How a Three-Helix Minibinder Meets a Bacterial Adhesin: Questions and Answers

The surface this binder covers is mostly greasy: leucines, isoleucines, valines, alanines and phenylalanines from helices and strands, edged by loops that expose backbone. It belongs to an adhesin from Marinobacter sp., possibly one domain of the full protein. The binder is a 72-residue minibinder.

Target sequence: MFKNVASQKIAVFAWDNANGVPMTGDAANITAQISIDGGVTAATNDVNPTELDATDAPGVYLFNMIKAETNGGLIILSAVSVTADIDLQPVFIYTQDLGAEFTKQMAESYAADGVAPTPAQALFLIQQVLTQFAIAGVTLTIKKLDGSTTAAVLTLDDDTNPTSADRTA
Starting binder sequence: SRERRERREQRKRLARIVLELVLEEMLEGGLSDDPEIIARSEGGPRFPNEEAAKEFKENFLTVTNNIIDNFD

Computed backbone of the complex, before any changes:
């Protein structure tokens, strides 16, 4: 789960102790409390969950989380049912911080041609095209920090007023 | 001077082209369920849904456009 991102889901499982099977059809009777980092509990914004699939995944229900409900390192969701003999256990989820990719210490690194870059590799390439490059016609050669070694080669769509490029090495 | 200003604007234009390229690569790799695309995107970001990808895109654009726009 990503920290501080909207439209994420938390799954809970409902067990019917009276019949010894997963509980289906109980969504309207299930509510939850959420705690962020062990703080004060609050009712979830999504009051009643959505049943995932009563046939192929019986007993599974999904709470839709708002952005604020994911704003912590540990998310605790404790669901209950007003239906007698239905058990739901608390769910514990550790988050990841997407913004942390931009704060990592960057070592010089570039993705190979045909490989999607990491955010750090993308920023290095942008820095290098701002500072150390060579152009010959439509060929743009982006240099590494040493100013000599090639980081990437692009082919521009125009030699005068380019608006796009394709990577060619 | 005119030459310095023109060179600075060329660098910014090229940087925006690179930005579009790398951003498209990261978003495609991070949202795709195609095993071939996932394999060539190893090490890049993965997104659980389009909203996560949109938030990443907005944050990445904000940071990188600020760098590009203020380049001297």
């Amino acid at each position: 789960m990503f920290k501080n991102v909207a439209s994420q889901k938390i799954a809970v499982f409902a067990w019917d102790n009276a019949n010894g099977v997963p509980m289906t059809g109980d969504a309207a009777n299930i509510t939850a409390q959420i705690s962020i980092d062990g703080g004060v509990t609050a009712a979830t914004n999504d009051v009643n969950p959505t049943e995932l699939d009563a046939t192929d995944a019986p007993g599974v229900y999904l709470f839709n989380m708002i952005k604020a409900e994911t704003n912590g390192g540990l998310i605790i969701l404790s669901a209950v049912s007003v239906t007698a003999d239905i058990d739901l256990q608390p769910v514990f989820i550790y988050t990841q911080d997407l913004g942390a990719e931009f704060t990592k210490q960057m070592a010089e690194s570039y993705a190979a041609d045909g490989v999607a870059p990491t955010p750090a590799q993308a920023l290095f390439l942008i820095q290098q095209v701002l500072t150390q490059f060579a152009i010959a016609g439509v060929t743009l050669t982006i240099k590494k920090l040493d100013g000599s070694t090639t980081a990437a080669v692009l082919t521009l769509d125009d030699d005068t007023n380019p608006t796009s490029a394709d990577r060619t090495a | 001077s005119r030459e310095r200003r023109e060179r600075r604007e060329q660098r910014k234009r090229l940087a925006r082209i690179v930005l579009e390229l790398v951003l498209e690569e990261m978003l495609e790799g991070g949202l795709s369920d195609d095993p071939e695309i996932i394999a060539r995107s190893e090490g890049g970001p993965r997104f659980p849904n389009e909203e996560a990808a949109k938030e990443f895109k907005e944050n990445f654009l904000t940071v990188t456009n600020n760098i590009i726009d203020n380049f001297d």

Structures and outcomes alike are computed, not measured: each effect comes from comparing the interface scores of modelled complexes. Whether any of these designs really binds is unknown.

In the starting model, the binder's helix 1 supplies much of the contact. Its Leu14 sits among the target's Phe133, Ile135, Leu140 and Leu156, its Ile17 covers the loop from Pro162 to Ala165, and its Val22 and Met26 meet Pro117 and Ala122. The binder's helix 3 adds Phe56 against the target's Pro119 and Phe60 against Phe102 and Leu123. Between them, the backbone of binder Arg40 hydrogen-bonds to the backbone of target Ala116, and the side chain of binder Asn49 reaches the backbone of target Ser7. Each candidate below changes the running best, which at first is the starting design.

1. What happens when an acidic residue on helix 3 becomes a large aromatic one? The edit is E55Y. Glu55 of the binder only grazes the target's Val5.
Result: the candidate is level with the running best by the score, so the starting design stays. Tyr55 now rests on the target's Val5 and Leu98. The ring adds nonpolar contact, but apparently not enough to shift the prediction.

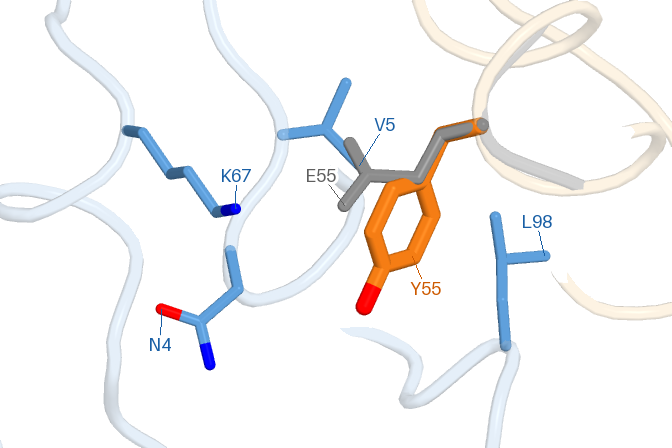
Close-up of E55Y, with the old side chain gray, the new one orange and the target's Asn4, Val5, Lys67 and Leu98 blue. Here and below, any dashes link polar atoms that lie close in one sampled model; a bond that most other predictions lack is treated as absent in the text.

2. Can two helix 1 leucines turn acidic while the end of the chain changes too? The edits are L19E, L21D and F71M. In the binder, Leu19 touches the target's Ile126, Leu21 touches Leu154, and Phe71 covers Leu130 and Thr131.
Result: this candidate is predicted to impair binding, and the running best is unchanged. Glu19 still meets Ile126, Asp21 holds nothing on the target, and Met71 keeps only Leu130. A charge in place of Leu21 probably suits greasy Leu154 poorly, though the three edits cannot be told apart.

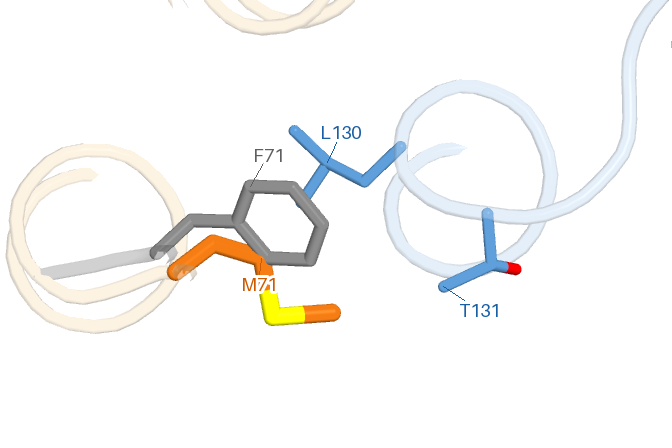
Close-up of F71M with the target's Leu130 and Thr131.

3. Does it matter if a helix 1 side chain is one carbon shorter? The edit is I17V. Ile17 of the binder lies against the target's Pro162, Thr163, Ser164 and Ala165.
Result: affinity is expected to stay about where it was, and the starting design remains the running best. Val17 keeps all four neighbors. The two side chains are both branched and nonpolar, which likely explains the even outcome.

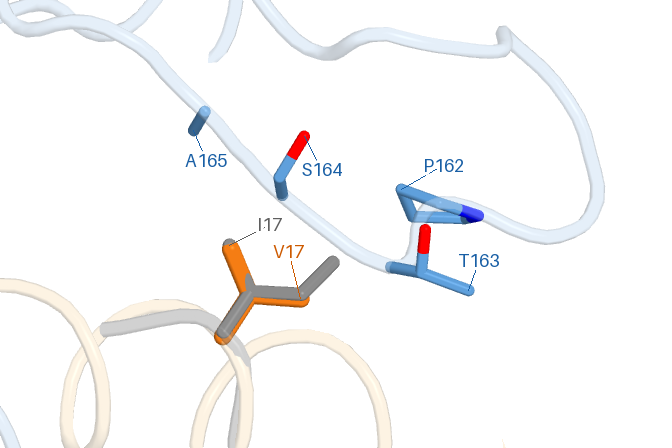
Close-up of I17V with the target's Pro162, Thr163, Ser164 and Ala165.

4. What if Leu19 becomes polar but stays uncharged? The edit is L19Q, made alone. Leu19 of the binder sits on the target's Ile126.
Result: the candidate is superior by the score and becomes the running best. Gln19 still rests on Ile126. Elsewhere, binder Glu25 gains Pro117 and Val63 gains Phe102, while Phe60 lets go of Leu123. These small trades do not clearly explain the gain; they show only that a neutral polar side chain is accepted beside Ile126.

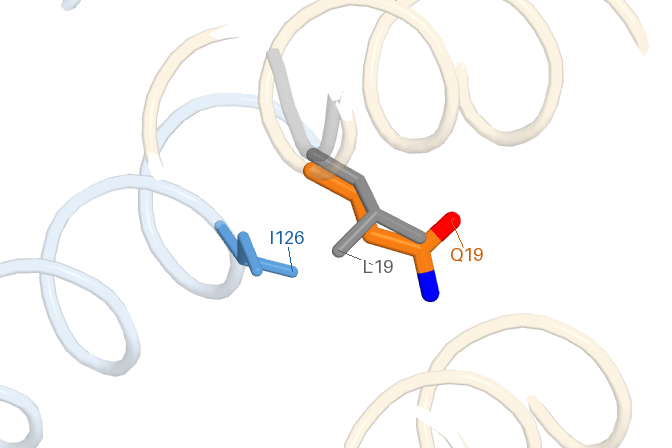
Close-up of L19Q with the target's Ile126.

5. What do three modest changes, one on each helix, do together? The edits are V22L, S41N and T64S. In the binder, Val22 meets the target's Pro117 and Ala122, Ser41 grazes Ala116, and Thr64 touches Ile126.
Result: the trio is predicted to improve binding and is carried forward as the running best. Leu22 adds Leu125 to its contacts, the side chain of Asn41 hydrogen-bonds to the backbone of Ala116, and Ser64 makes only light contact with Leu123 and Ile126. Longer nonpolar reach and a new polar bond are plausible contributors, but no single edit can be credited.

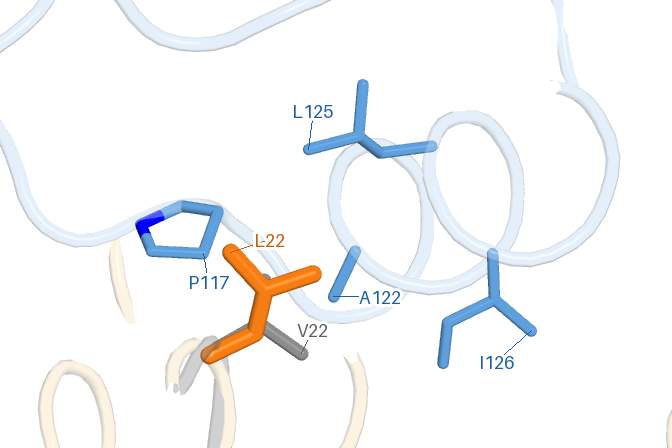
Close-up of V22L with the target's Pro117, Ala122, Leu125 and Ile126.

6. Can the new Leu22 give way to a small polar residue while a nearby loop changes? The edits are L22S, R46Y and P48D. Leu22 of the binder covers the target's Pro117, Ala122 and Leu125; Arg46 has no lasting contact; Pro48 sits on Phe2.
Result: by the score the candidate neither gains nor loses, so the running best stays. Ser22 just brushes Pro117 and Ala122, and neither Tyr46 nor Asp48 holds the target. Binder Arg13 picks up Asn161 and Pro162, and Val18 picks up Ile126, which may offset the losses.

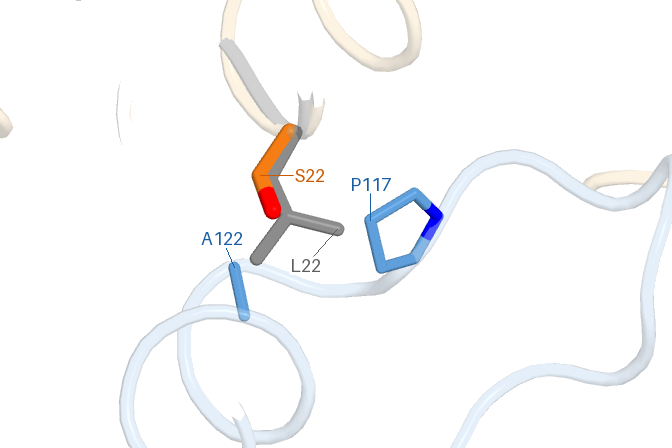
Close-up of L22S, the old binder laid onto the new pose, with the target's Pro117 and Ala122.

7. Is a proline acceptable near the start of helix 3? The edit is A52P. Ala52 of the binder touches the target's Val5.
Result: predicted binding is essentially unchanged, and the running best is kept. Pro52 trades Val5 for the target's Phe2. Proline is generally tolerated in a helix's first turn, and one nonpolar contact replaces another, which fits a neutral result.

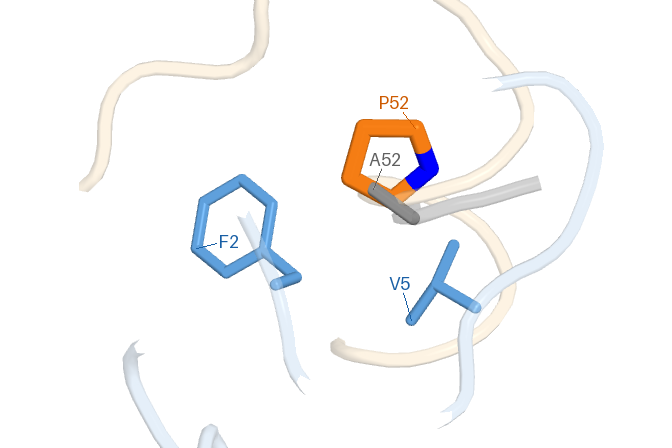
Close-up of A52P with the target's Phe2 and Val5.

8. Does a bulky aromatic help where an isoleucine makes only glancing contact? The edit is I67Y. Ile67 of the binder, on helix 3, brushes the target's Leu123 and Leu130.
Result: the score hardly separates the two designs, and the running best holds. Tyr67 adds a light touch on Met106 but settles firmly on nothing. Extra size appears to bring little when it finds no solid neighbor.

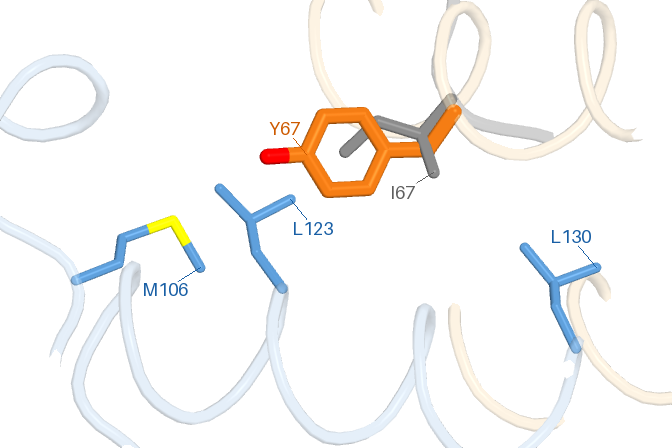
Close-up of I67Y with the target's Met106, Leu123 and Leu130.

9. Will an aromatic ring improve on an asparagine that skims the surface? The edit is N59Y. Asn59 of the binder, on helix 3, lightly touches the target's Leu98, Gly99 and Phe102.
Result: no real change in affinity is expected, and the running best remains. Tyr59 sits firmly on Gly99 and Phe102. Aromatic contact is compatible with this spot, yet more contact does not translate into a better prediction.

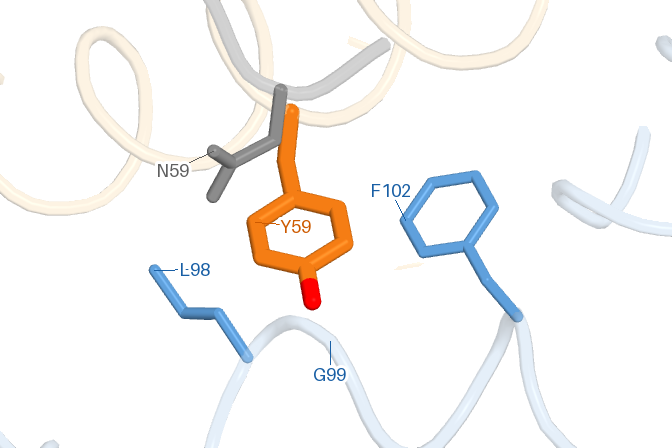
Close-up of N59Y with the target's Leu98, Gly99 and Phe102.

10. Is the acidic side chain at position 25 needed? The edit is E25S. Glu25 of the binder, on helix 1, rests on the target's Ala116.
Result: the candidate matches the running best by the score and does not replace it. Ser25 makes faint contact with Val115, Ala116 and Pro117, while binder Glu55 gains Leu98 and Asn59 gains Phe102. Neither the charge nor the length of Glu25 seems essential.

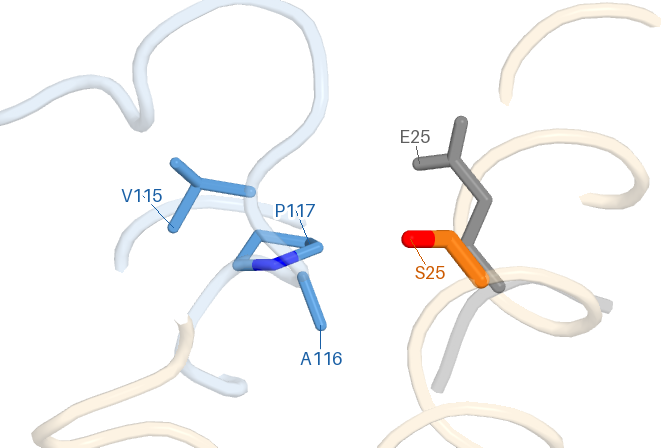
Close-up of E25S with the target's Val115, Ala116 and Pro117.

11. What follows when all three helices lose a contact residue's original chemistry at once? The edits are L14I, R40V and F60Q. In the binder, Leu14 sits among the target's Phe133, Ile135, Leu140 and Leu156; the side chain of Arg40 hydrogen-bonds to the backbone of Gly114 and covers Val115; Phe60 lies on Phe102, Ala122, Leu123 and Ile126.
Result: the candidate is far inferior by the score, and the running best stands. Ile14 only skims Val129, Ile135 and Leu140, Val40 loses the hydrogen bond, and Gln60 keeps just Phe102. Lost nonpolar and polar contacts fit the large drop, but the shares of blame are unknown.

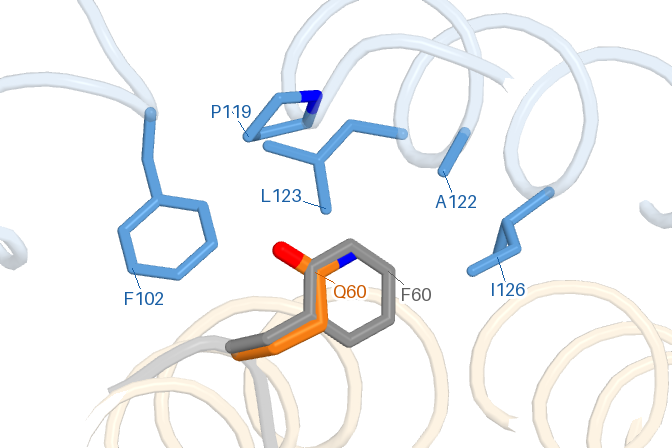
Close-up of F60Q with the target's Phe102, Pro119, Ala122, Leu123 and Ile126.

12. Can a slightly larger aliphatic residue at position 18 do more? The edit is V18I. Val18 of the binder, on helix 1, touches the target's Leu125 and Val129.
Result: the prediction is a tie, so the running best is retained. Ile18 keeps both neighbors and adds Ile142 and Leu154. The extra carbon matches the greasy surroundings, though the added contact does not register as a gain.

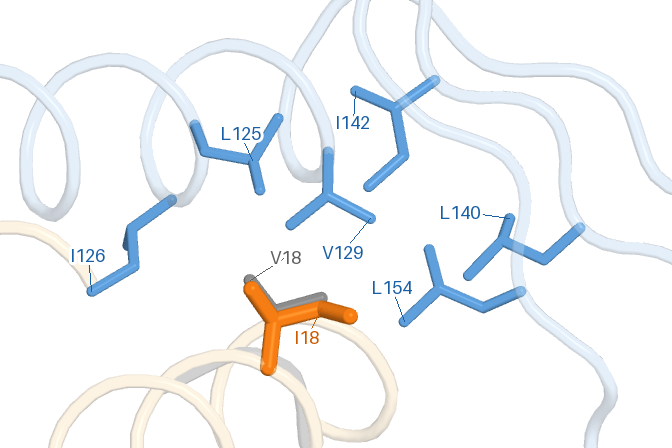
Close-up of V18I with the target's Leu125, Ile126, Val129, Leu140, Ile142 and Leu154.

13. How does the design respond to a shorter residue 17 combined with polar groups at positions 26 and 71? The edits are I17A, M26Q and F71Y. In the binder, Ile17 covers the target's Pro162 through Ala165, Met26 sits on Pro117 and Ala122, and Phe71 sits on Leu130.
Result: affinity is expected to be greatly reduced, and the running best is unchanged. Ala17 barely reaches Ser164 and Ala165. Gln26 and Tyr71 gain side-chain hydrogen bonds to the backbones of Pro117 and Leu130, respectively, but Gln26 loses Ala122. The new polar bonds evidently do not make up for what is lost, and the edits cannot be separated.

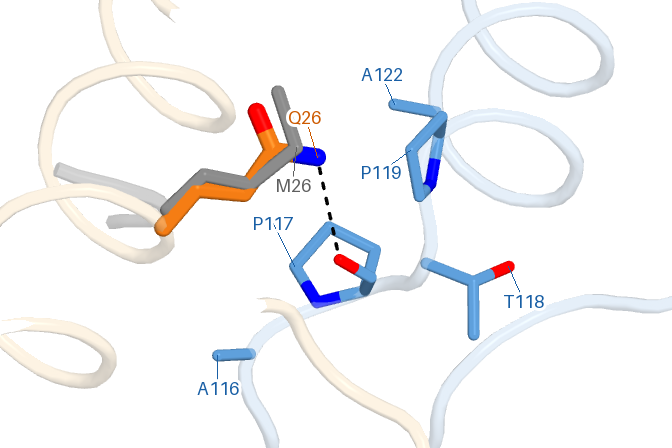
Close-up of M26Q with the target's Ala116, Pro117, Thr118, Pro119 and Ala122.

14. Can three charged residues become uncharged together? The edits are K12T, E25S and E51I. In the binder, Lys12 brushes the target's Leu130, Glu25 rests on Ala116, and Glu51 grazes Val5 and Ala6.
Result: the candidate is predicted to impair binding and is not carried forward. Thr12 still only brushes Leu130, Ser25 touches lightly, and Ile51 settles on Ala6. Binder Arg11 and Arg40 lose their side-chain hydrogen bonds to the backbones of Leu130 and Gly114, a plausible cost. Since E25S alone is neutral, suspicion falls on the other two edits or on the combination.

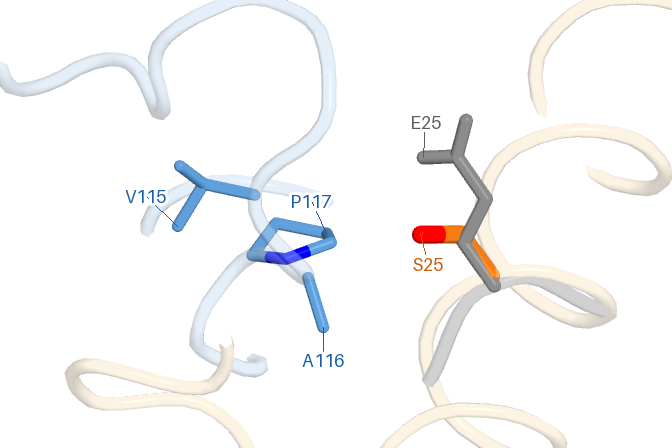
Close-up of E25S with the target's Val115, Ala116 and Pro117.

15. What does an aromatic ring do at position 25? The edit is E25Y. Glu25 of the binder touches the target's Ala116.
Result: the candidate is on par by the score, leaving the running best in place. Tyr25 keeps Ala116 and adds Arg167. With serine also neutral here, the position looks tolerant of very different side chains.

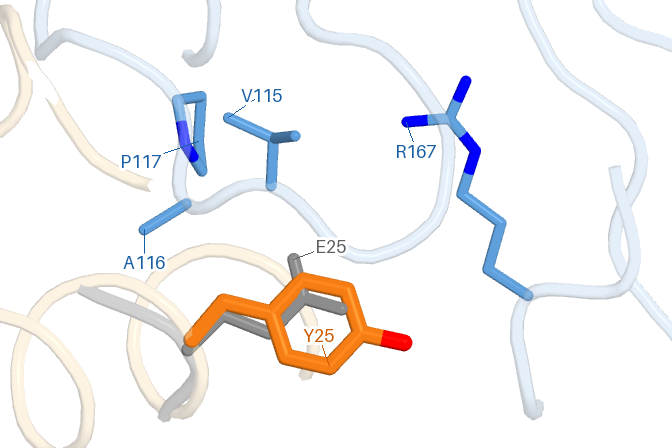
Close-up of E25Y with the target's Val115, Ala116, Pro117 and Arg167.

16. Is the phenylalanine near the end of the chain replaceable by a small polar residue? The edit is F71N, made alone. Phe71 of the binder sits on the target's Leu130.
Result: the candidate is inferior by the score, and the running best stays. Asn71 still meets Leu130, binder Pro48 gains Gln8, and Glu25 loses Ala116. Asparagine probably offers Leu130 too little nonpolar surface.

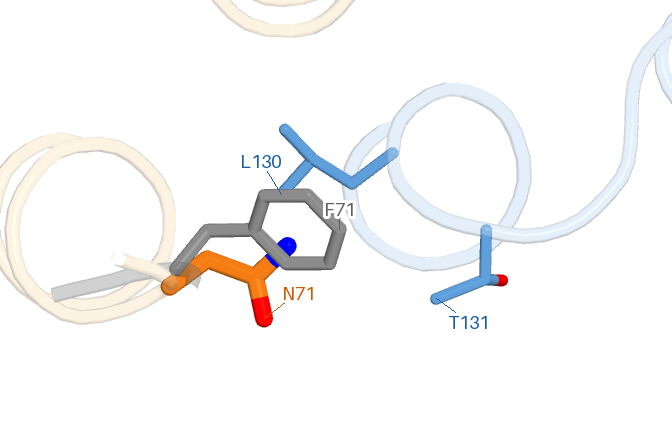
Close-up of F71N with the target's Leu130 and Thr131.

17. Does position 60 need its ring, or just something greasy? The edit is F60V. Phe60 of the binder, on helix 3, covers the target's Phe102, Ala122, Leu123 and Ile126.
Result: this edit is expected to reduce affinity, so the running best is kept. Val60 holds only Phe102. Being nonpolar is seemingly not enough; the smaller side chain gives up most of the patch.

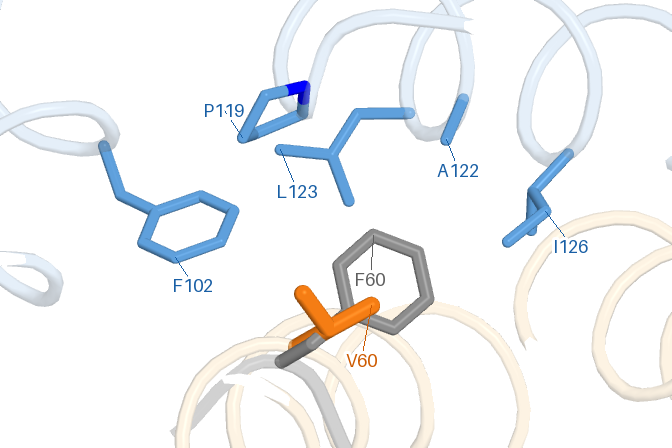
Close-up of F60V with the target's Phe102, Pro119, Ala122, Leu123 and Ile126.

18. And if the ring stays but gains a hydroxyl? The edit is F60Y. Phe60 of the binder has the same four neighbors on the target: Phe102, Ala122, Leu123 and Ile126.
Result: predicted binding holds steady, and the running best is not displaced. Tyr60 keeps Phe102, Leu123 and Ile126, losing only Ala122. A large aromatic side chain appears to be what matters here, with the hydroxyl tolerated.

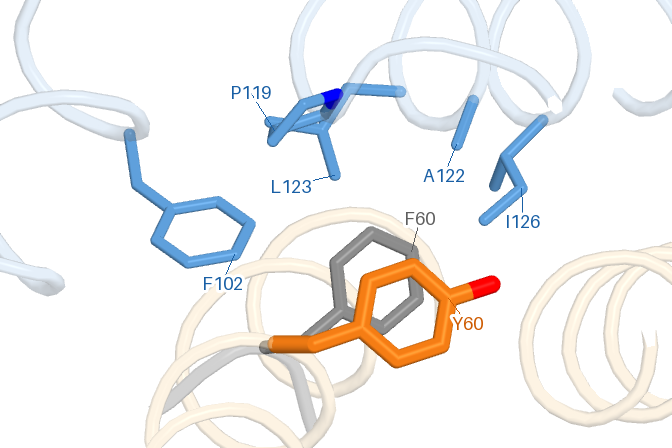
Close-up of F60Y with the target's Phe102, Pro119, Ala122, Leu123 and Ile126.

The overall best is therefore the design from candidate 5, which carries L19Q, V22L, S41N and T64S. It is far superior to the starting design by the score, and its modelled interface is a confident one.

Final binder sequence: SRERRERREQRKRLARIVQELLLEEMLEGGLSDDPEIIARNEGGPRFPNEEAAKEFKENFLTVSNNIIDNFD

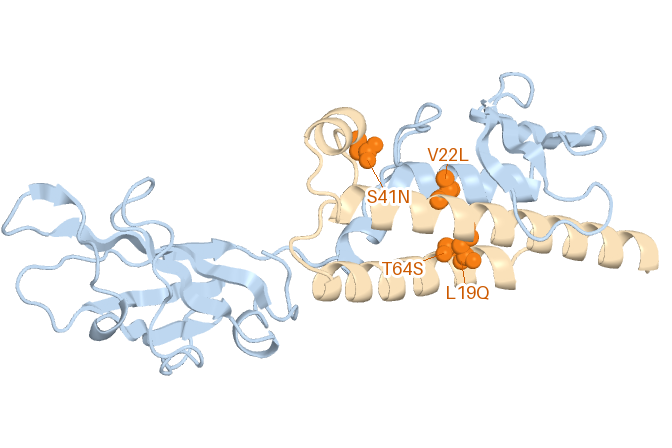
The whole final complex, with the target pale blue, the binder pale orange and the side chains that differ from the start shown as orange spheres.

What does this target want from a binder? The predictions favor a greasy helix 1 with polar residues only in certain places. Position 17 should carry a branched nonpolar side chain over the target's Pro162 to Ala165 loop: valine equals isoleucine, while alanine appears only in a trio that fails badly. Position 18 accepts valine or isoleucine. Leucine at 14 and methionine at 26 make broad nonpolar contacts, and the candidates that replace them do far worse, but always alongside other edits. At position 19, neutral glutamine is favored over leucine; glutamate was tried only within a losing group.

On helix 3, position 60 needs a large aromatic ring for the target's Phe102, Leu123 and Ile126. Phenylalanine and tyrosine serve equally, and valine falls short. At position 71, phenylalanine against the target's Leu130 is preferred to asparagine; methionine and tyrosine remain unresolved because they came with other edits.

Around the target's exposed backbone at Gly114 and Ala116, side chains that can hydrogen-bond look useful, as Arg40 and Asn41 do in the final model, though neither is proven alone. Leu22 belongs to the winning trio, yet a group containing serine there scores evenly, so its own value is uncertain.

Positions 25, 52, 55, 59 and 67 tolerate the single changes tried, so added bulk there is not expected to pay by itself. What to avoid is shrinking the ring at 60, putting a small polar residue at 71, and, more tentatively, placing acidic groups against the greasy helix 1 contacts or trading several anchors at once. More contacts alone do not predict a better design.